Reading an antibody interface on a GYD domain-containing protein

A glutamate near the end of a helix was the most distinctive residue of this site on the target, a GYD domain-containing protein. The binder was an antibody Fv, numbered here sequentially along each chain. Structures and binding effects alike were computed, not measured, and could be mistaken.

Target sequence: MTTYVLLLNWTELGIRNVRESPKRLDAARRQLEEMGGSFKDFYLTMGEHDMVAICEAPDDAVAARFAITLGMNGNVRTRTLKAFPEAAYRELIGTL

Starting binder: VH: QVQLQESGPGLVAPSQSLSITCTVSGFSVTYLRDNWVRQPPGKGLEWLGMININGGTFYNSALKSRLSISKDNSKSQVFLKMNSLHTDDTARYYCARKNNFAIIYWGQGTTLTVSS VL: DIVLTQSPASLSASVGETVTITCRASGNIEGWVAWYQQKQGKSPQLLVYYTSNLADGVPSRFSGSGSGTQYSLKINSLQPDDFGSYYCQHTLASPYTFGGGTKLEIK

Here is the predicted structure of the unmutated complex.
Amino acid sequence: MTTYVLLLNWTELGIRNVRESPKRLDAARRQLEEMGGSFKDFYLTMGEHDMVAICEAPDDAVAARFAITLGMNGNVRTRTLKAFPEAAYRELIGTL
Amino acid sequence: QVQLQESGPGLVAPSQSLSITCTVSGFSVTYLRDNWVRQPPGKGLEWLGMININGGTFYNSALKSRLSISKDNSKSQVFLKMNSLHTDDTARYYCARKNNFAIIYWGQGTTLTVSS
Amino acid sequence: DIVLTQSPASLSASVGETVTITCRASGNIEGWVAWYQQKQGKSPQLLVYYTSNLADGVPSRFSGSGSGTQYSLKINSLQPDDFGSYYCQHTLASPYTFGGGTKLEIK
Repeated sequence: MTTYVLLLNWTELGIRNVRESPKRLDAARRQLEEMGGSFKDFYLTMGEHDMVAICEAPDDAVAARFAITLGMNGNVRTRTLKAFPEAAYRELIGTL
Repeated sequence: QVQLQESGPGLVAPSQSLSITCTVSGFSVTYLRDNWVRQPPGKGLEWLGMININGGTFYNSALKSRLSISKDNSKSQVFLKMNSLHTDDTARYYCARKNNFAIIYWGQGTTLTVSS
Repeated sequence: DIVLTQSPASLSASVGETVTITCRASGNIEGWVAWYQQKQGKSPQLLVYYTSNLADGVPSRFSGSGSGTQYSLKINSLQPDDFGSYYCQHTLASPYTFGGGTKLEIK
């Protein structure tokens, strides 16, 4: 399982219908689970991004497919970071 | 291309258990998820459940206490088990493969009759 | 769970006519709807996915449309091969429930 940080911003359509956002989140969480991934954390954020999600997926193809699927309805745009959790970060640094 | 073949017992007594095997041939595709659907005689389609690539299972809410879906990737087989059968579980049972949007491959289906 | 109400339950029409089948969802399914055709004694086959996309090999006389909670399948210039049953299914997230079906019969 690989970790990803999703940085999300509502589009104009997404914010216009923002009252549906929690239901859209519930559906997206389920979609990722059905693809073999999972949400680890989700935050509504203030600042440059509207939401941040920490996700796991079996591989980059699943993560990419999920991010594309999220964008297809036109409610959010995503920026995706492939991430190393702290233990993996410590191991990586320890092998320099 | 992809072929799905169900096999099951045909006739089962009430209160017993159903076990149906779906054998997948033609090719292996990891982005498709294995689904089960049934259709009672003269009635509509009812989604039963699915299993994802990690073995995670998702079930019809009304039936989940009686359903179990599993798979054996080494044999290209998917299994449906249903406990505590009733006569209204009489139906044609399909295995099916779904992408994100739709079921794109259906098996031929196998008929289960639940009767004394 | 999302409930799909499909109408009409049955429909009689002549070859050459145009028919429309509707599918109403109990909640917003965001265009995540598929349509299937099932001919007598056969397995279902995909016609349309994600509201309006035709599956490979499906004639252009079939079309899907809709948004939110309201979706439709339209069949222009009915052919003899089009008679059978039609089902909608939502595919946003499991449970992936089906509509009750529409039986299309020759008049």

That glutamate, target E34, lay against heavy M50 and F58 and was hydrogen bonded to light S94 and Y96. The site also took in a second helix, carrying R65, T69 and M72, and loop residues G36, P58 and N73. Each variant was built on the best design so far, called the baseline.

The first variant changed Y to F at heavy position 31, which grazed target R65, and L to F at light position 92, which lay on target A27 and bonded to Q31 through its backbone. As a result, predicted affinity fell. Heavy F31 packed on R65 and light F92 kept the leucine's contacts, so the contacts did not explain the loss.

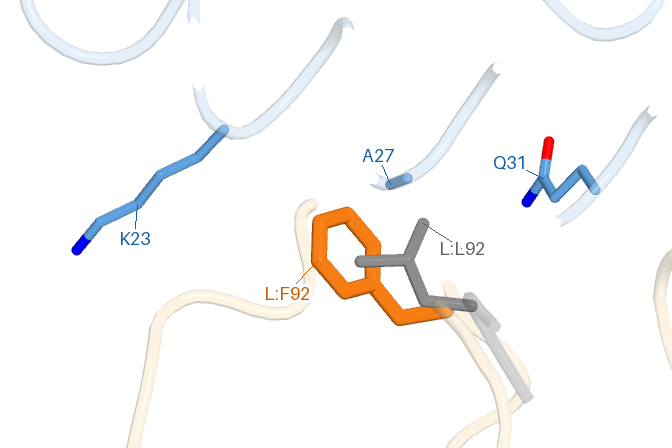
Light L to F at position 92 is shown with target K23, A27 and Q31, the old side chain in gray, the new in orange and the target residues in blue. Throughout, dashed lines are the polar contacts of just the one model drawn; the text goes by what most predictions agree on, which may be fewer bonds.

Next came I to M at heavy position 103 and G to N at light position 31, neither in steady contact, with Y to W at light position 50, which packed on target M72 and hydrogen bonded to N73. This binder was expected to bind more avidly, and all three substitutions entered the baseline. Light W50 stayed on M72 without the hydrogen bond, light N31 brushed N73, and heavy M103 made no steady contact. The broader ring may have covered the methionine better, though no substitution was tested alone.

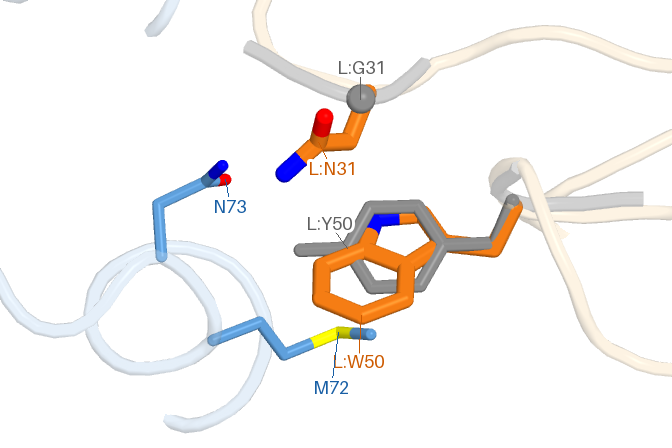
Light Y to W at position 50 and G to N at position 31 appear beside target M72 and N73.

The following variant changed heavy R to K at position 33, N to L at 54 and F to E at 58, plus light S to H at 94. The arginine had grazed target E34 and M35, the asparagine had bonded to the G36 backbone, the phenylalanine had covered R30, E33 and E34, and the serine had bonded to R30 and E34. Predicted affinity worsened sharply. No reliable pose emerged, though a new carboxylate beside two target glutamates was a plausible liability.

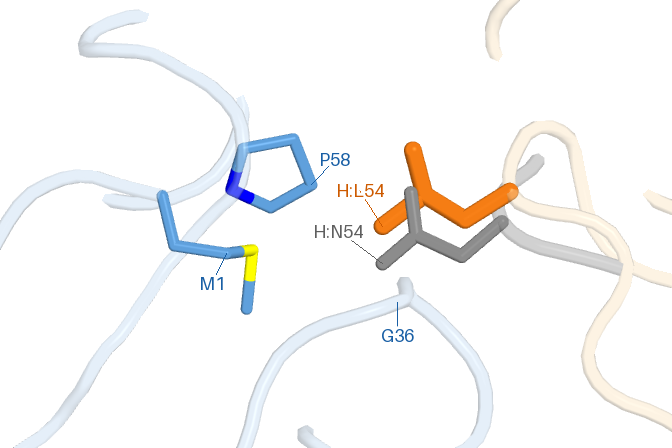
Heavy N to L at position 54 is laid onto the baseline's pose near target M1, G36 and P58.

Heavy Y to L at position 31, now resting on target R65, was paired with heavy N to F at position 100, in CDR-H3, which hydrogen bonded to target T69. The variant was predicted to associate less readily than the baseline. Heavy L31 still met R65, and F100 packed on M35, R65 and T69. The wider contact did not pay, perhaps because the ring fitted poorly or the tyrosine was missed.

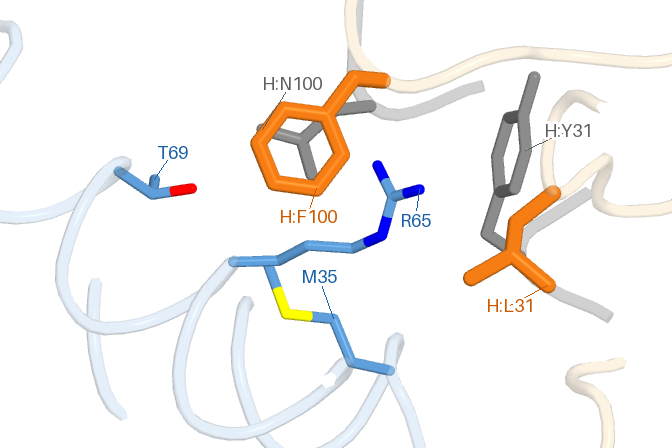
Heavy N to F at position 100 and Y to L at position 31 are drawn with target M35, R65 and T69.

Three residues touching target E34 then changed together: heavy M to L at position 50, heavy F to I at 58 and light S to T at 94. With these substitutions, modelled affinity was lower. Heavy L50 hardly reached E34, while heavy I58 and light T94 kept E34 but both lost R30. Loosening the hold on that arginine may have outweighed new packing on target M35 and G36.

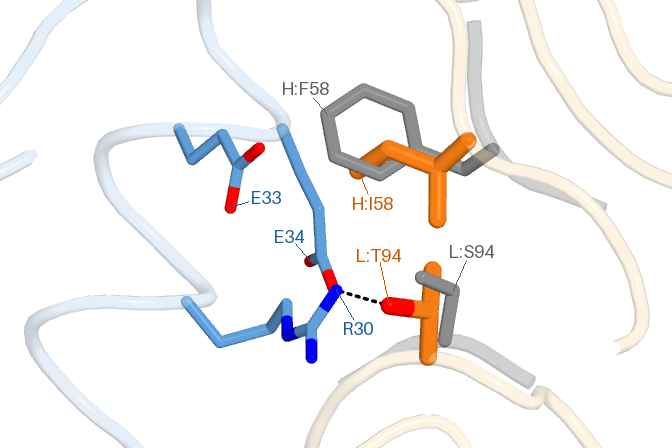
Light S to T at position 94 and heavy F to I at position 58 face target R30, E33 and E34.

Another variant changed heavy Y to N at position 31, I to F at 53 and F to L at 58, residues that had rested on target R65, P58 and the E34 helix, respectively. It was expected to bind far less avidly. The complex could not be placed with confidence, leaving the loss of two contacting aromatic rings as only a possible cause.

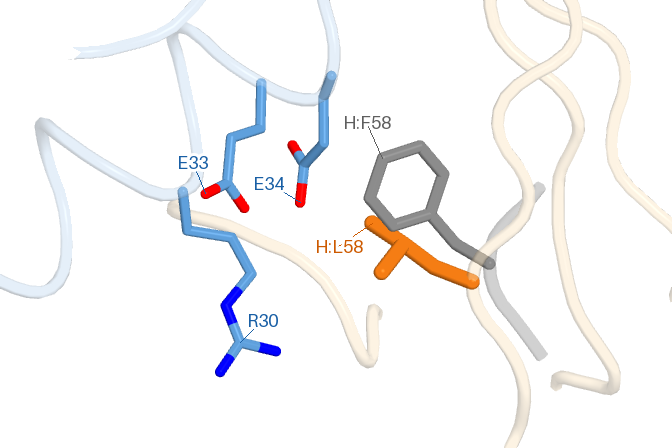
Heavy F to L at position 58 is shown against target R30, E33 and E34.

Heavy F to Y at position 58, over target R30, E33 and E34, came with light N to E at 28, W to F at 50 and A to G at 93. Those light residues had touched target E20 faintly, M72 and R30, respectively. Computed affinity worsened. Heavy Y58 bonded to the E33 backbone and kept E34 but left R30, which light G93 only skimmed. Light F50 stayed on M72, and light E28 had no steady partner. Thinner packing on R30 was again a possible reason.

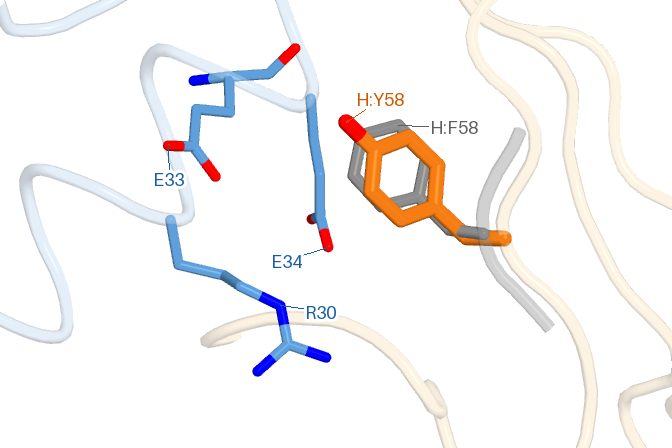
Heavy F to Y at position 58 appears with target R30, E33 and E34.

The heavy chain next took Y to R at position 31, R to N at 33, F to R at 58 and N to K at 100. The old residues had met target R65, the edge of E34 and M35, the stretch from R30 to E34, and T69, in that order. The variant was predicted to associate much less readily and gave no dependable pose. New positive charges near target R30 and R65 may have been repelled.

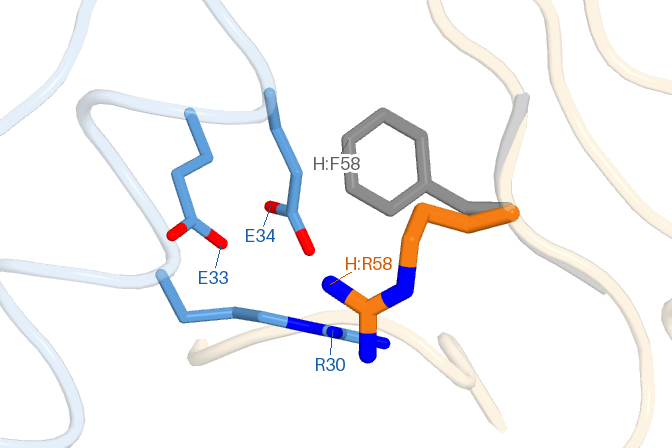
Heavy F to R at position 58 is overlaid on the baseline's pose beside target R30, E33 and E34.

Heavy M to E at position 50 and F to L at position 58 replaced two side chains that packed on target E34. Predicted affinity dropped steeply as a result. No trustworthy pose was found, but an acid pressed against a glutamate, with the neighbouring ring gone, would be expected to fit badly.

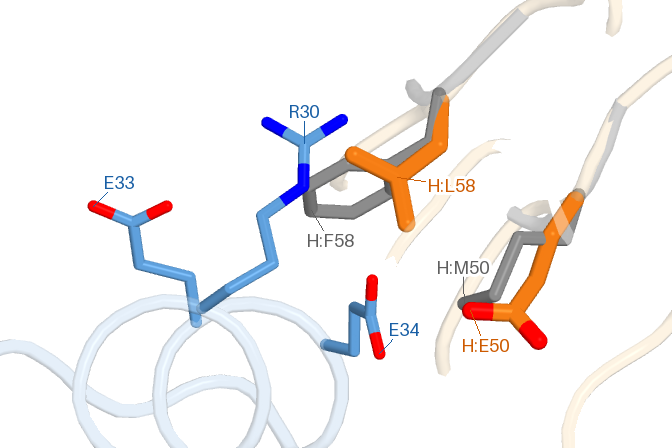
Heavy F to L at position 58 and M to E at position 50 are set on the baseline's pose with target R30, E33 and E34.

Heavy I to Y at position 53, on target P58, was combined with heavy N to G at position 100, the partner of target T69. This binder was expected to bind about as avidly as the baseline, which was retained. Heavy Y53 packed on P58, heavy G100 had no steady contact, and light W50 gained packing on N73. The T69 hydrogen bond seemed dispensable, unless the other changes compensated for it.

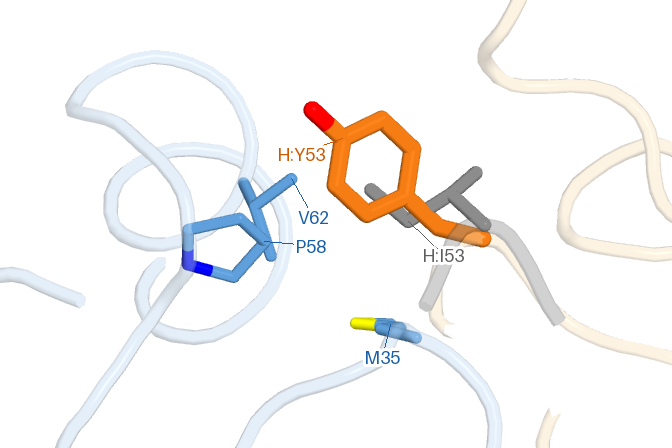
Heavy I to Y at position 53 is drawn among target M35, P58 and V62.

Then came heavy N to S at position 52, which bonded to the backbone of target E33, and heavy F to M at position 101, which lay on target M72. Modelled affinity worsened. Heavy M101 kept M72, but S52 only brushed E33, E34 and G36, and heavy I53 left P58. Serine was probably too short to hold the backbone bond that steadied CDR-H2.

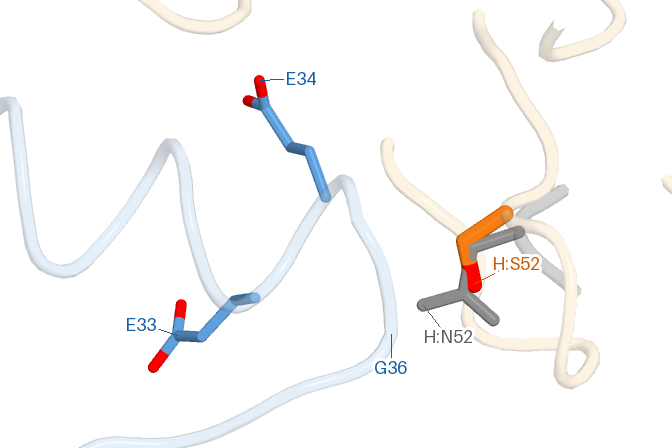
Heavy N to S at position 52 is shown near target E33, E34 and G36.

A further variant changed heavy R to H at position 33, N to Y at 54 and F to M at 58, with light A to P at 93. These had grazed target E34 and M35, bonded to G36, covered the E34 helix and packed on R30, respectively. The prediction was for far poorer association. With no credible pose the cause stayed open, although tyrosine may have crowded G36 and proline could have strained CDR-L3.

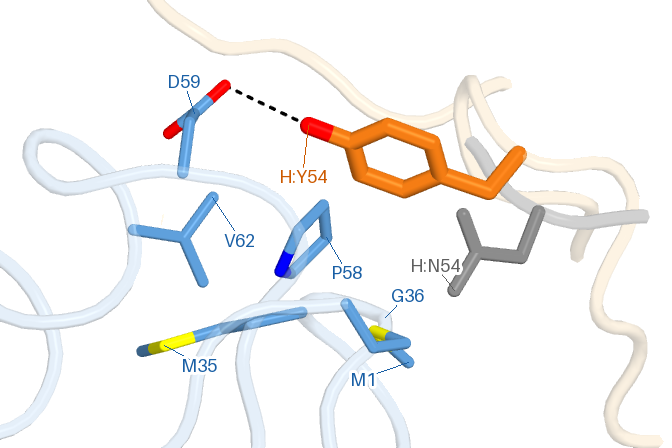
Heavy N to Y at position 54 appears with target M1, M35, G36, P58, D59 and V62.

Heavy N to H at position 52 was tried with light W to I at 50, A to H at 93 and Y to H at 96, whose partners had been the target's E33 backbone, M72, R30 and E34, respectively. Much of the predicted affinity was lost. Heavy H52 bonded to the M35 backbone instead, while heavy I53 and N54 lost P58 and G36. Light H93 packed on A27 and R30, H96 bonded to E34 without packing, and I50 let go of M72. The interface appeared to have loosened on both chains.

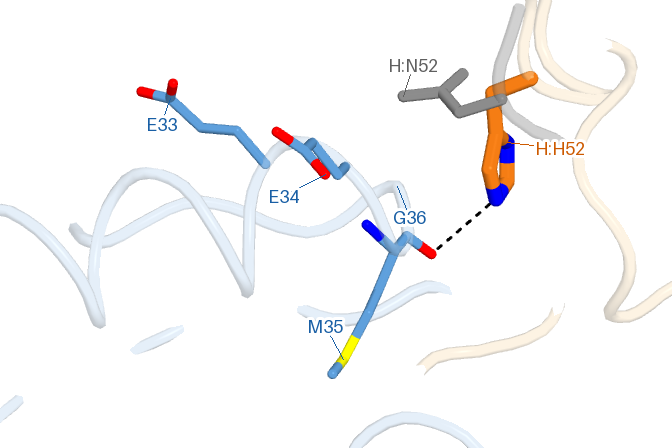
Heavy N to H at position 52 is drawn beside target E33, E34, M35 and G36.

Light E to H at position 30, which packed on target R24 and bonded to N73 through its backbone, accompanied light S to F at position 94, the hydrogen bonding partner of target R30 and E34. The binder was expected to bind far less avidly. Light H30 merely skimmed R24, N73 and N75, and F94 only packed on R30. Heavy R33 and K98 formed salt bridges with E34, but these apparently could not replace the lost hydrogen bonds.

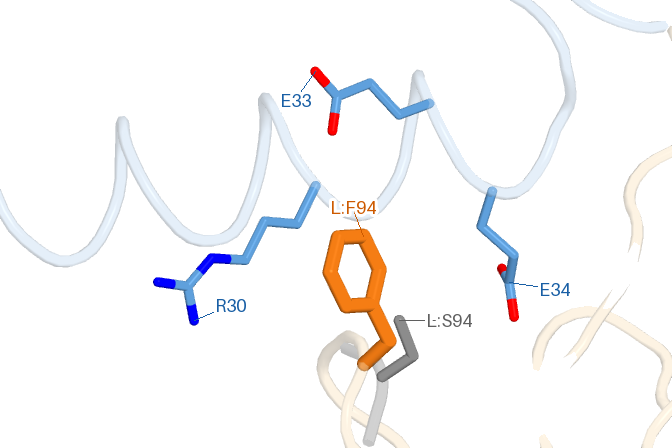
Light S to F at position 94 faces target R30, E33 and E34.

Heavy N to V at position 54, bonded to the backbone of target G36, was paired with light E to D at position 30, against target R24 and N73. Predicted affinity improved, and both substitutions joined the baseline. Heavy V54 packed on G36 and on P58, which heavy I53 released. Light D30 gave up R24 but kept its backbone bond to N73, while light N31 and W50 also engaged N73 and light W32 reached Q31. A compact nonpolar side chain plausibly suited the glycine and proline, though the gain could have come from either chain.

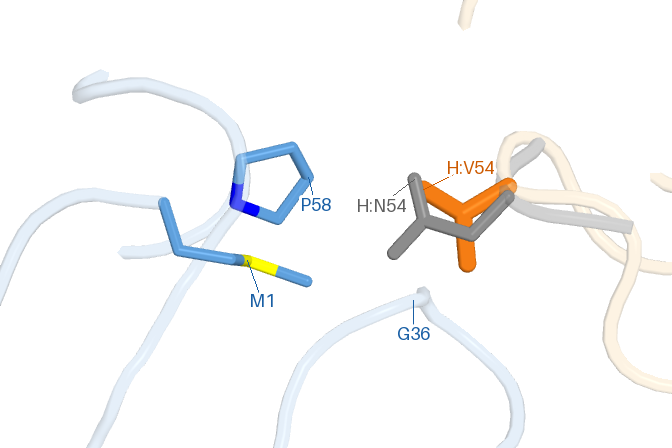
Heavy N to V at position 54 is shown with target M1, G36 and P58.

Heavy V to E at position 29, R to S at 33 and F to L at 101 came with light T to V at 91. The arginine had grazed target E34 and M35, the phenylalanine had packed on M72, and the others had no steady contact. The variant was predicted to associate more readily and became the baseline. Heavy L101 only brushed M72, the other new residues made no steady contact, and heavy N100 lost its T69 bond. Unchanged heavy Y31, however, now hydrogen bonded to target D59 and packed on D59 and A61. The benefit was perhaps indirect, through a resettling of CDR-H1.

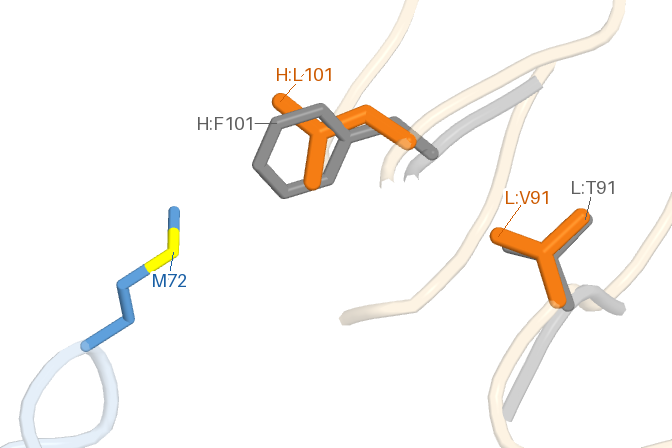
Heavy F to L at position 101 and light T to V at position 91 are drawn with target M72.

That variant was the best overall, with a confidently modelled interface and far better predicted binding than the starting design.

Final binder: VH: QVQLQESGPGLVAPSQSLSITCTVSGFSETYLSDNWVRQPPGKGLEWLGMINIVGGTFYNSALKSRLSISKDNSKSQVFLKMNSLHTDDTARYYCARKNNLAMIYWGQGTTLTVSS VL: DIVLTQSPASLSASVGETVTITCRASGNIDNWVAWYQQKQGKSPQLLVYWTSNLADGVPSRFSGSGSGTQYSLKINSLQPDDFGSYYCQHVLASPYTFGGGTKLEIK

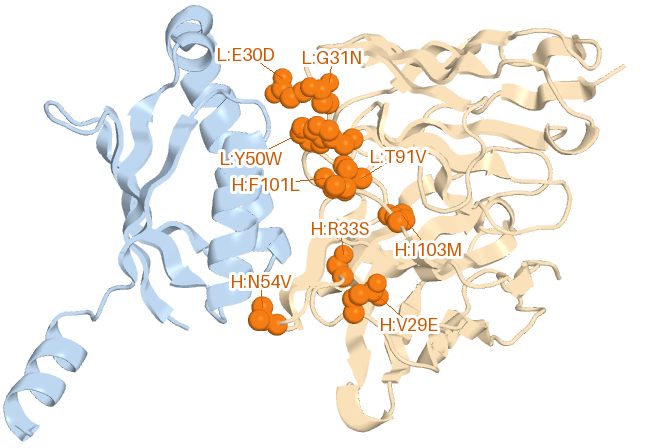
The whole final complex is shown with the target in pale blue, the binder in pale orange and the side chains that differ from the start as orange spheres.

The predictions favored a binder that held target R30, E33 and E34 with serine at light 94, tyrosine at light 96 and asparagine at heavy 52 for hydrogen bonds, and with heavy M50, heavy F58 and light A93 for packing. Every variant that replaced one of these fared worse, though always alongside other substitutions. Around that core, the predictions favored tyrosine at heavy 31 against target D59 to R65, a compact valine at heavy 54 on G36 and P58, tryptophan at light 50 on M72, and light D30 and N31 bonding to N73. The features to avoid appeared to be acids beside E34, positive charges near R30 and R65, and large side chains at heavy 54 or light 94.